Variants of a nanobody against ribosomal protein bL25

The starting design was a 122-residue nanobody modelled against the strands and an adjoining loop of bL25, a large ribosomal subunit protein from Enterobacterales. All structures and binding outcomes here were computed, not measured.

Target sequence: MFTINAMKRTSKGKGSNRRLRASNKFPAVIYGGKESAIPITLEQETLINIQKNIDFYREILKLVVDNQEIKVKVQAVQRHPFKPKFYHIDFIRI

Starting nanobody: EVQLVESGGGVVQPGGSLRLSCAASGFNFRFYAMYWYRQAAGIERELIASIMYTGDTYYADSVKGRFTISRDNSENTMYLQMNSLRAEDTGLYYCVKVEWDRPDLGGNNNVWGQGTLVTVSS

Predicted complex (target, then binder):
Amino acid sequence: MFTINAMKRTSKGKGSNRRLRASNKFPAVIYGGKESAIPITLEQETLINIQKNIDFYREILKLVVDNQEIKVKVQAVQRHPFKPKFYHIDFIRI
Amino acid sequence: EVQLVESGGGVVQPGGSLRLSCAASGFNFRFYAMYWYRQAAGIERELIASIMYTGDTYYADSVKGRFTISRDNSENTMYLQMNSLRAEDTGLYYCVKVEWDRPDLGGNNNVWGQGTLVTVSS
Repeated sequence: MFTINAMKRTSKGKGSNRRLRASNKFPAVIYGGKESAIPITLEQETLINIQKNIDFYREILKLVVDNQEIKVKVQAVQRHPFKPKFYHIDFIRI
Repeated sequence: EVQLVESGGGVVQPGGSLRLSCAASGFNFRFYAMYWYRQAAGIERELIASIMYTGDTYYADSVKGRFTISRDNSENTMYLQMNSLRAEDTGLYYCVKVEWDRPDLGGNNNVWGQGTLVTVSS
């Protein structure tokens, strides 16, 4: 089981996400279940290394957000059109 | 059914301008990234411009500063403004609906239009 540290996002919008991607991070979201969606930030290097194992896309993952562990699966991925990196990831709660 | 209809292609002299349109139907347009590809004779299709569902844009180096991609979500239409056209811009231009990748379900199923021809010749 992969364990991934994530930071909760407090700002949103086009400008904030562009600055995020310029600093080698990218936005993601946790949704599903009975709880509200959690917008988060992930580091490209961490995710690019983990995703080399196809089980990243198939298995239950553990996201650590504000010292809380959340079990999720990758629901959908948007990739950067010209570079080998993530644009956005949707995670669904298990 | 998903449909993508390109228009606006034609014959233009070097240095000229054209504006391509892609009318989209059969899906919730605003949730999808949209791309322009082009294909010159004897060459593989080349991604030249992209507009993400957020409105962010990215360009191939060969068209940066000359081409501008845009979208109008209220009209379900994507555009490509092409300025300072060159002979090497001649080709068939395709509008593409970009699927969200679901790697555990196999590859993605991007949808392609039929293309609109751009000819840059003196």

Numbering is sequential along each chain and follows no antibody scheme. The binder's Tyr35, Leu47, Ser50, Met52, Tyr58 and Ala60 gathered around the target loop formed by His80, Pro81 and Phe82. CDR2 also covered target Tyr87 and reached the helix bearing Arg18 and Arg21. CDR3 ran along the target strand from Ala76 to Arg79 and extended to target Tyr57.

The first variant changed binder Tyr58 to Trp, replacing a ring that lay against target His80, Pro81, Phe82 and Tyr87. It was predicted to bind far worse than the start. No reliable pose emerged, though the larger indole may have been hard to fit beside the loop.

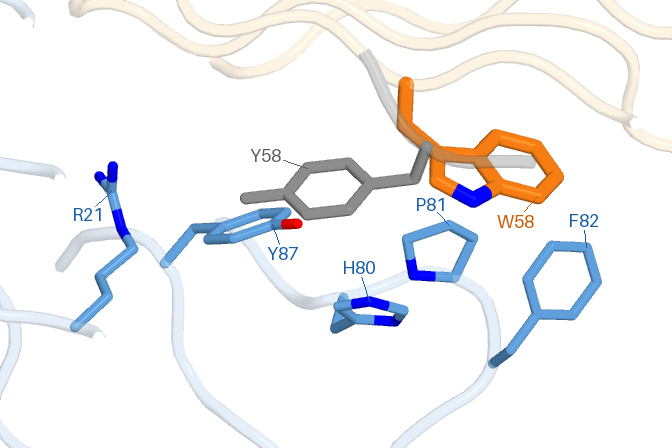
Tyr58 to Trp, with the old side chain in gray, the new one in orange and target Arg21, His80, Pro81, Phe82 and Tyr87 in blue. Throughout, dashed lines are the polar contacts of just the one model drawn; the text goes by what most predictions agree on, which may be fewer bonds.

Binder Tyr59, which only grazed target Phe82, was changed to Phe. The mutation was computed to be strongly unfavorable, and the binder could not be placed with confidence. So slight a contact does not explain this; the hydroxyl may have supported the nanobody's own structure.

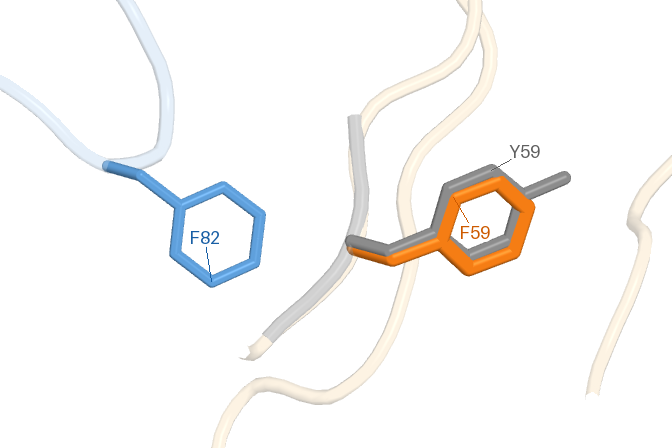
Tyr59 to Phe near target Phe82, with the variant laid onto the parent's pose.

Another variant combined Phe31 to Leu in CDR1 with Asp101 to Glu in CDR3. Phe31 had no lasting target contact, while Asp101 paired its backbone with target Val77 and formed a salt bridge with Arg79. The variant was predicted to bind better and became the parent. Glu101 kept those interactions and Leu31 stayed free, while binder Trp100 gained contact with target His88, and binder Pro103 with target Val74. The longer acid may have let CDR3 settle more closely, but neither mutation was tested alone.

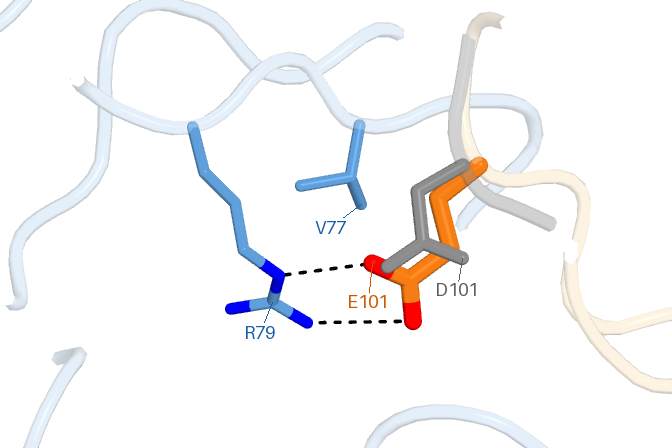
Asp101 to Glu beside target Val77 and Arg79.

Thr54 to Asp in CDR2 came with Trp100 to Phe in CDR3. Thr54 had hydrogen bonded to target Tyr87, and Trp100 had covered target Ala76, Val77, Gln78 and His88. The pair was expected to enhance affinity, and both were carried forward. Asp54 kept the Tyr87 bond and added a salt bridge to target Arg21, which also gained a hydrogen bond from binder Tyr53. Phe100 touched only Ala76 and Gln78. The new charge pairing plausibly outweighed the smaller aromatic surface.

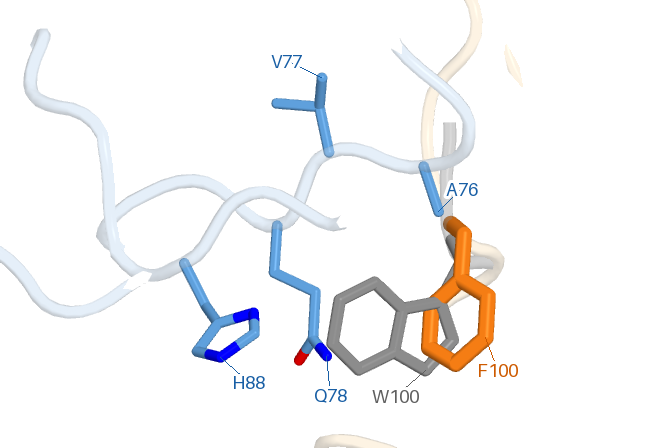
Trp100 to Phe against target Ala76, Val77, Gln78 and His88.

In this new parent, binder Tyr58, still resting on the target loop and Tyr87, was changed to Asn. The variant was expected to be a much weaker binder. Asn58 hydrogen bonded to target His80 and touched Pro81 and Phe82, but target Tyr87 lost its contacts with binder positions 53, 54 and 58. A small amide apparently could not stand in for a ring spanning both patches.

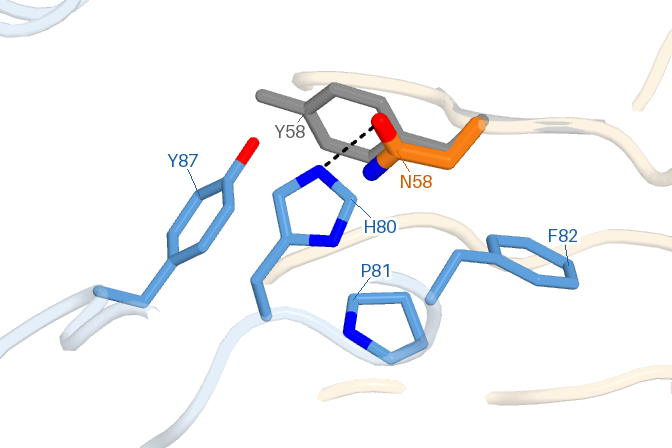
Tyr58 to Asn among target His80, Pro81, Phe82 and Tyr87.

Binder Leu31 to Tyr was paired with Glu101 to Gln. Leu31 had brushed target Gln78, and Glu101 had held target Val77 and Arg79. The combination was predicted to be neutral, so the parent stayed. Tyr31 made a backbone hydrogen bond to Gln78, while Gln101 kept the Val77 backbone pairing and hydrogen bonded to Arg79. Binder Arg102 also bonded to the target backbone at Tyr57 and Val74. These additions may have offset the lost salt bridge.

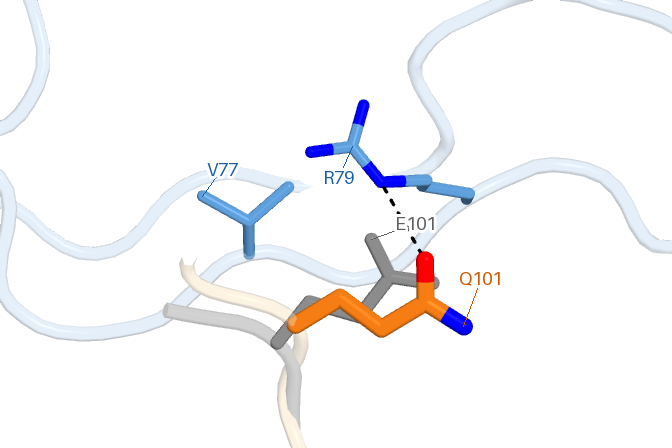
Glu101 to Gln beside target Val77 and Arg79.

Gly55 to Ser and Arg102 to Leu altered two peripheral binder residues, the first just reaching target Lys14 and the second target Val74 and Gln75. Together they were expected to reduce affinity. Ser55 found no steady partner, Leu102 leaned on target Arg79, and the binder shifted. Binder Tyr53 and Asp54 both let go of target Arg21, which probably cost more than the new CDR1 contacts returned.

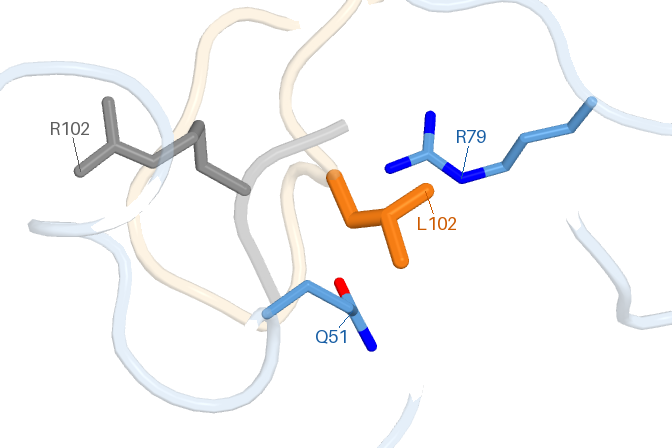
Arg102 to Leu near target Gln51 and Arg79, with the parent laid onto the variant's pose.

Next came binder Asp54 to Ile with Pro103 to Arg. The aspartate had engaged target Arg21 and Tyr87, and the proline had rested on target Tyr57. This variant was predicted to bind far worse. The pose moved, Ile54 only skimmed the target, and Arg103 made no lasting contact. Removing an acid beside Arg21 was a likely cause, although losing the proline may also have loosened CDR3.

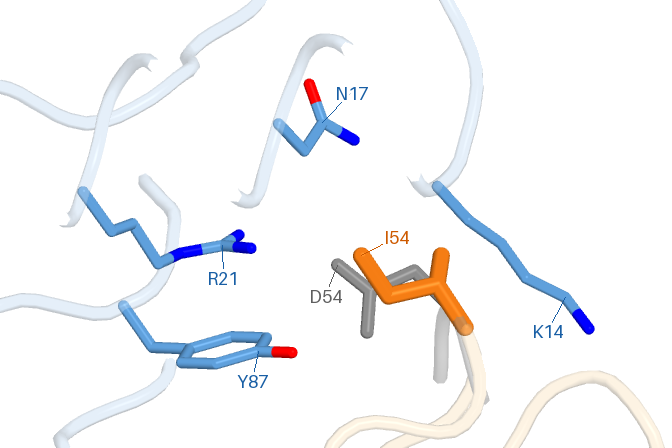
Asp54 to Ile near target Lys14, Asn17, Arg21 and Tyr87.

Glu99, a CDR3 residue with no stable target contact, was shortened to Asp. The mutation was predicted to be strongly deleterious. Asp99 made no contact either, while binder Tyr53 lost its bond to target Arg21 and touched Gln78. Direct contacts do not account for so large an effect, which may have come through the shape of CDR3.

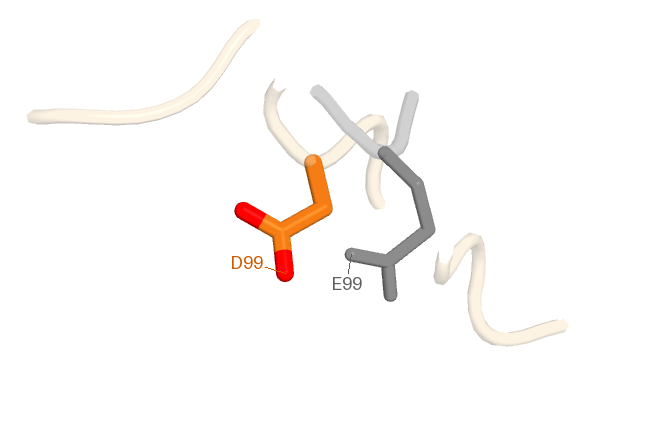
Glu99 to Asp, with no target residue close enough to be drawn.

Binder Asp54 to Tyr and Glu101 to Ile replaced the acids paired with target Arg21 and Arg79, respectively. The result was computed to be highly unfavorable. There was no trustworthy pose to inspect, but neither new side chain could form a salt bridge, a plausible handicap on this basic surface.

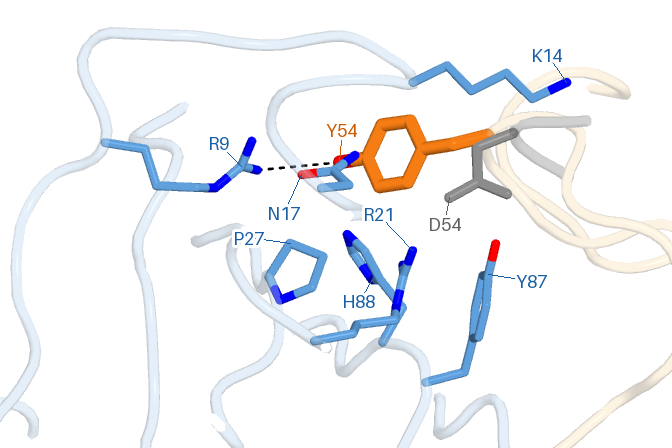
Asp54 to Tyr with nearby target residues including Asn17, Arg21, Tyr87 and His88.

Binder Tyr53 to Glu was tried with Pro103 to Met. Tyr53 had bonded to target Arg21 and lain against Tyr87 and His88, while Pro103 touched target Tyr57. The variant was expected to be a weaker binder. Glu53 hydrogen bonded to target Gln78 instead. Met103 kept Tyr57 and added target Val74 and Gln75, including a backbone bond to the latter. Those gains seemingly did not repay the loss of the tyrosine's contacts.

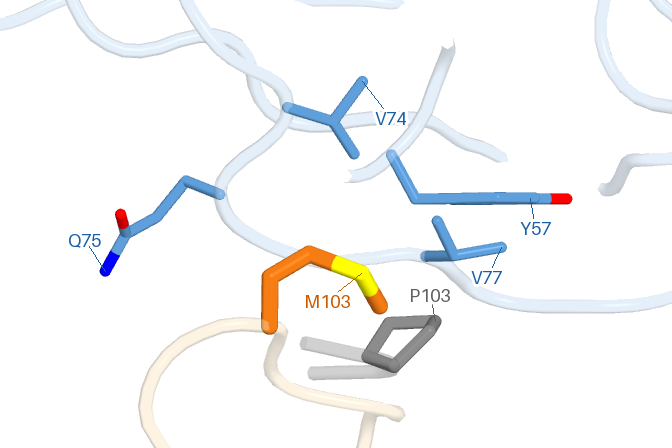
Pro103 to Met near target Tyr57, Val74, Gln75 and Val77, with the parent laid onto the variant's pose.

Pro103 to Met was then combined with Ser50 to Leu, at binder positions that had touched target Tyr57 and Pro81, respectively. The pair was expected to reduce affinity sharply, and no dependable pose was found. Since Met103 had been accommodated before, crowding of Pro81 by leucine was the likelier cause, though it was not isolated.

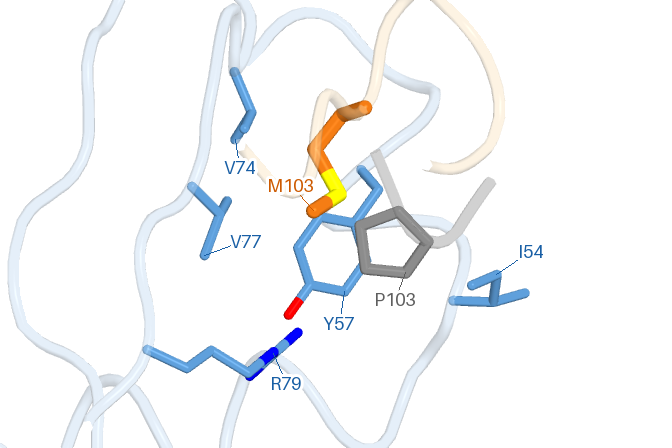
Pro103 to Met near target Ile54, Tyr57, Val74, Val77 and Arg79, with the variant laid onto the parent's pose.

Binder Tyr58, spanning the target loop and Tyr87, was changed to Arg. This variant was predicted to bind worse. Arg58 lay along all three loop residues and hydrogen bonded to target His80, but missed Tyr87. Its long side chain seemed to reproduce only part of the ring's packing.

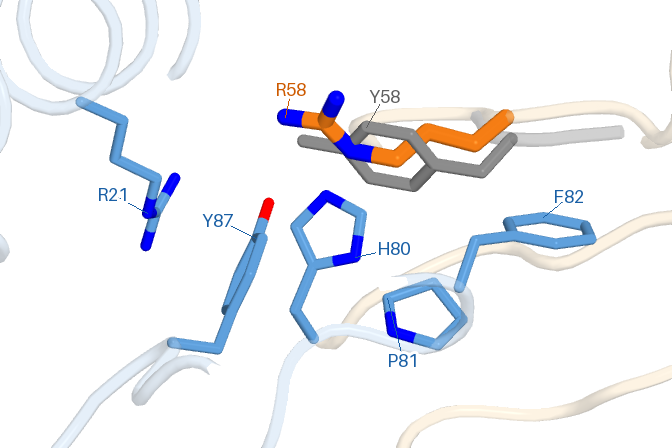
Tyr58 to Arg among target Arg21, His80, Pro81, Phe82 and Tyr87.

Binder Phe100, which sat on target Ala76 and Gln78, was returned to Trp. The mutation was predicted to be beneficial, and this variant became the parent. Trp100 touched the same two residues, perhaps covering them more fully. The design now differed from the earlier Leu31 and Glu101 parent only by Thr54 to Asp, which singled out that mutation as the source of the earlier paired gain.

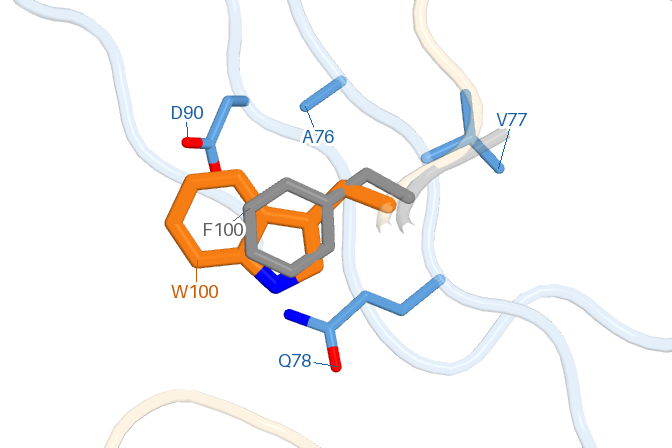
Phe100 to Trp near target Ala76, Val77, Gln78 and Asp90.

Tyr53 to Gly and Tyr58 to Met replaced two CDR2 rings, the first touching target Arg21, Tyr87 and His88, the second the target loop and Tyr87. The variant was expected to be a far weaker binder. Met58 retained its predecessor's partners, but Gly53 had none, and binder Asp54 lost a bond to target Asn17 and its packing against Tyr87. Glycine probably left a gap and made CDR2 more flexible, though methionine may have contributed.

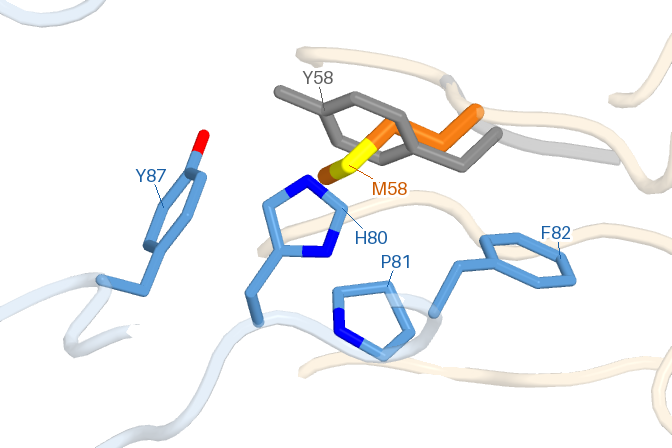
Tyr58 to Met among target His80, Pro81, Phe82 and Tyr87.

Binder Met52 to Phe accompanied Tyr59 to His. Met52 had nestled against target Pro81 and Tyr87, while Tyr59 lightly met target Phe82. The combination was computed to be unfavorable. Both new residues kept the same partners, so the contacts left the result unexplained.

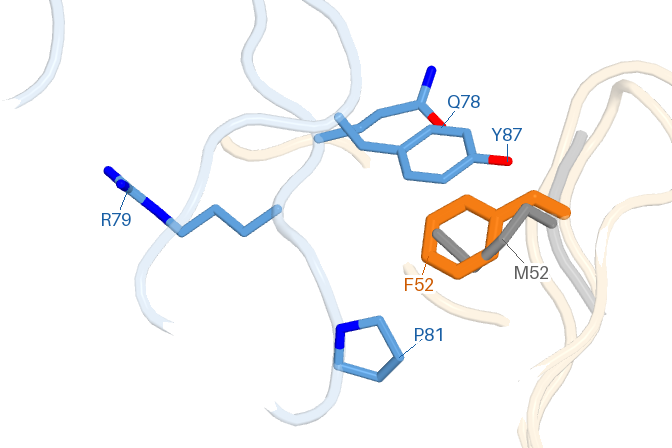
Met52 to Phe near target Gln78, Arg79, Pro81 and Tyr87.

Binder Tyr53 and Asp54 were each changed to Phe. Both had engaged target Arg21, and Asp54 also hydrogen bonded to target Asn17 and Tyr87. The variant was predicted to bind much worse. The new rings lay against target Tyr87 and His88, and binder Asp56 took up bonds to Arg21 and Tyr87. Nonpolar contact appeared to be a poor substitute for the original polar network.

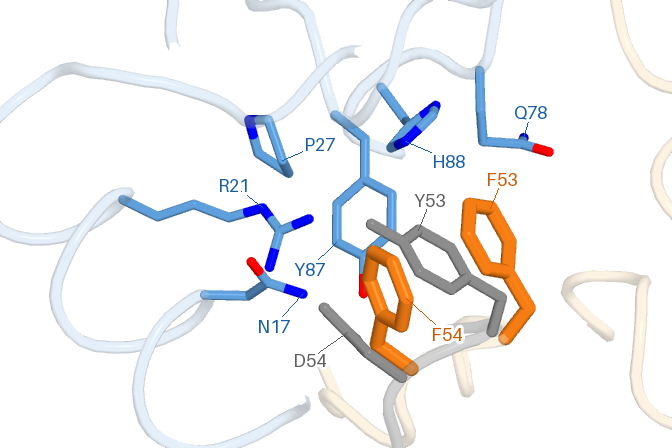
Asp54 to Phe and Tyr53 to Phe near target Asn17, Arg21, Pro27, Gln78, Tyr87 and His88.

Binder Met52 to Leu was joined with Tyr53 to Phe. Both old residues had touched target Tyr87, with Met52 also on Pro81 and Tyr53 on Arg21 and His88. These mutations were predicted to be severely deleterious, and the pose was uncertain. Branching at position 52, loss of the hydroxyl at 53, or both could have been responsible.

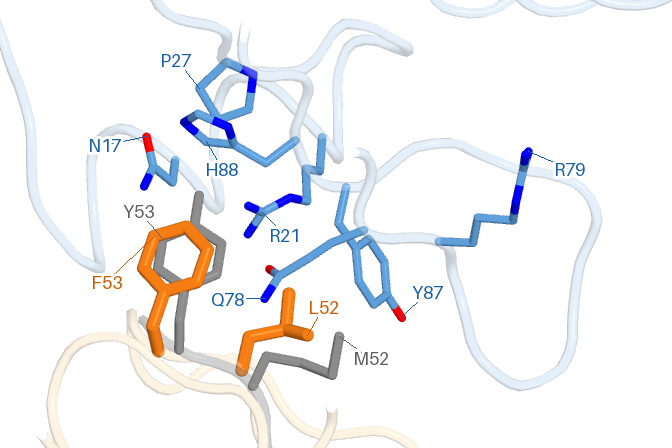
Tyr53 to Phe and Met52 to Leu with target residues including Arg21, Gln78, Tyr87 and His88.

Binder Asp56, which formed a salt bridge with target Arg18, was changed to Ser, and Tyr58, on the target loop and Tyr87, to Val. The pair was expected to reduce affinity greatly. Ser56 hydrogen bonded to target Arg21 and Val58 kept the tyrosine's partners, but binder Leu47 and Ser50 came away from Pro81, and Tyr53 from Arg21. The missing charge and a looser fit around the loop may both have mattered.

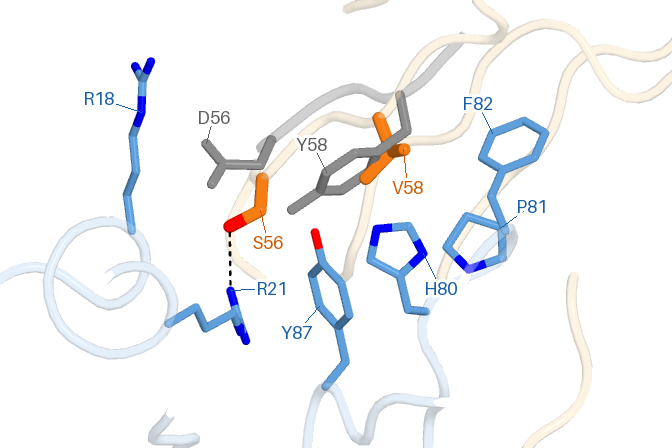
Tyr58 to Val and Asp56 to Ser near target Arg18, Arg21, His80, Pro81, Phe82 and Tyr87.

The best design overall was the parent with Trp100 restored. It differed from the start by Phe31 to Leu, Thr54 to Asp and Asp101 to Glu, and was predicted to bind far better, with a confidently modelled interface.

Final nanobody: EVQLVESGGGVVQPGGSLRLSCAASGFNFRLYAMYWYRQAAGIERELIASIMYDGDTYYADSVKGRFTISRDNSENTMYLQMNSLRAEDTGLYYCVKVEWERPDLGGNNNVWGQGTLVTVSS

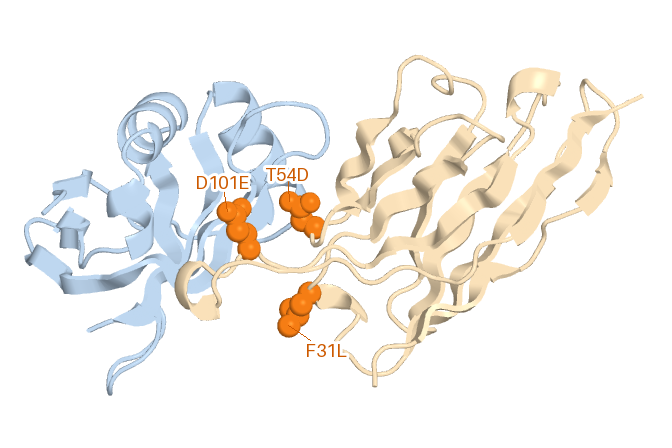
The final complex, with the target in pale blue, the binder in pale orange and the side chains that differ from the start as orange spheres.

The predictions favored a binder that held three neighboring patches. Around target Pro81 and Phe82, they favored the close fit of binder Tyr35, Leu47, Ala60, a small Ser50, a flexible Met52 and especially Tyr58, which outperformed Trp, Asn and Arg. At target Asn17, Arg18, Arg21 and Tyr87, they favored tyrosine at binder position 53 and acids at 54 and 56, with the clearest evidence for Asp54. Along the target strand, they favored Trp over Phe at binder position 100, and a residue at 101 that paired with the Val77 backbone and reached Arg79, as both Glu and Gln did. Binder Pro103 completed this edge against target Tyr57 and Val74.

The predictions disfavored variants with hydrophobic residues at binder position 54, added bulk at 50, or replacements at 52 or 53, although that evidence came from paired mutations. They also argued for leaving binder Tyr59 and Glu99 alone, since conservative changes there were computed to be very costly despite little or no contact with the target.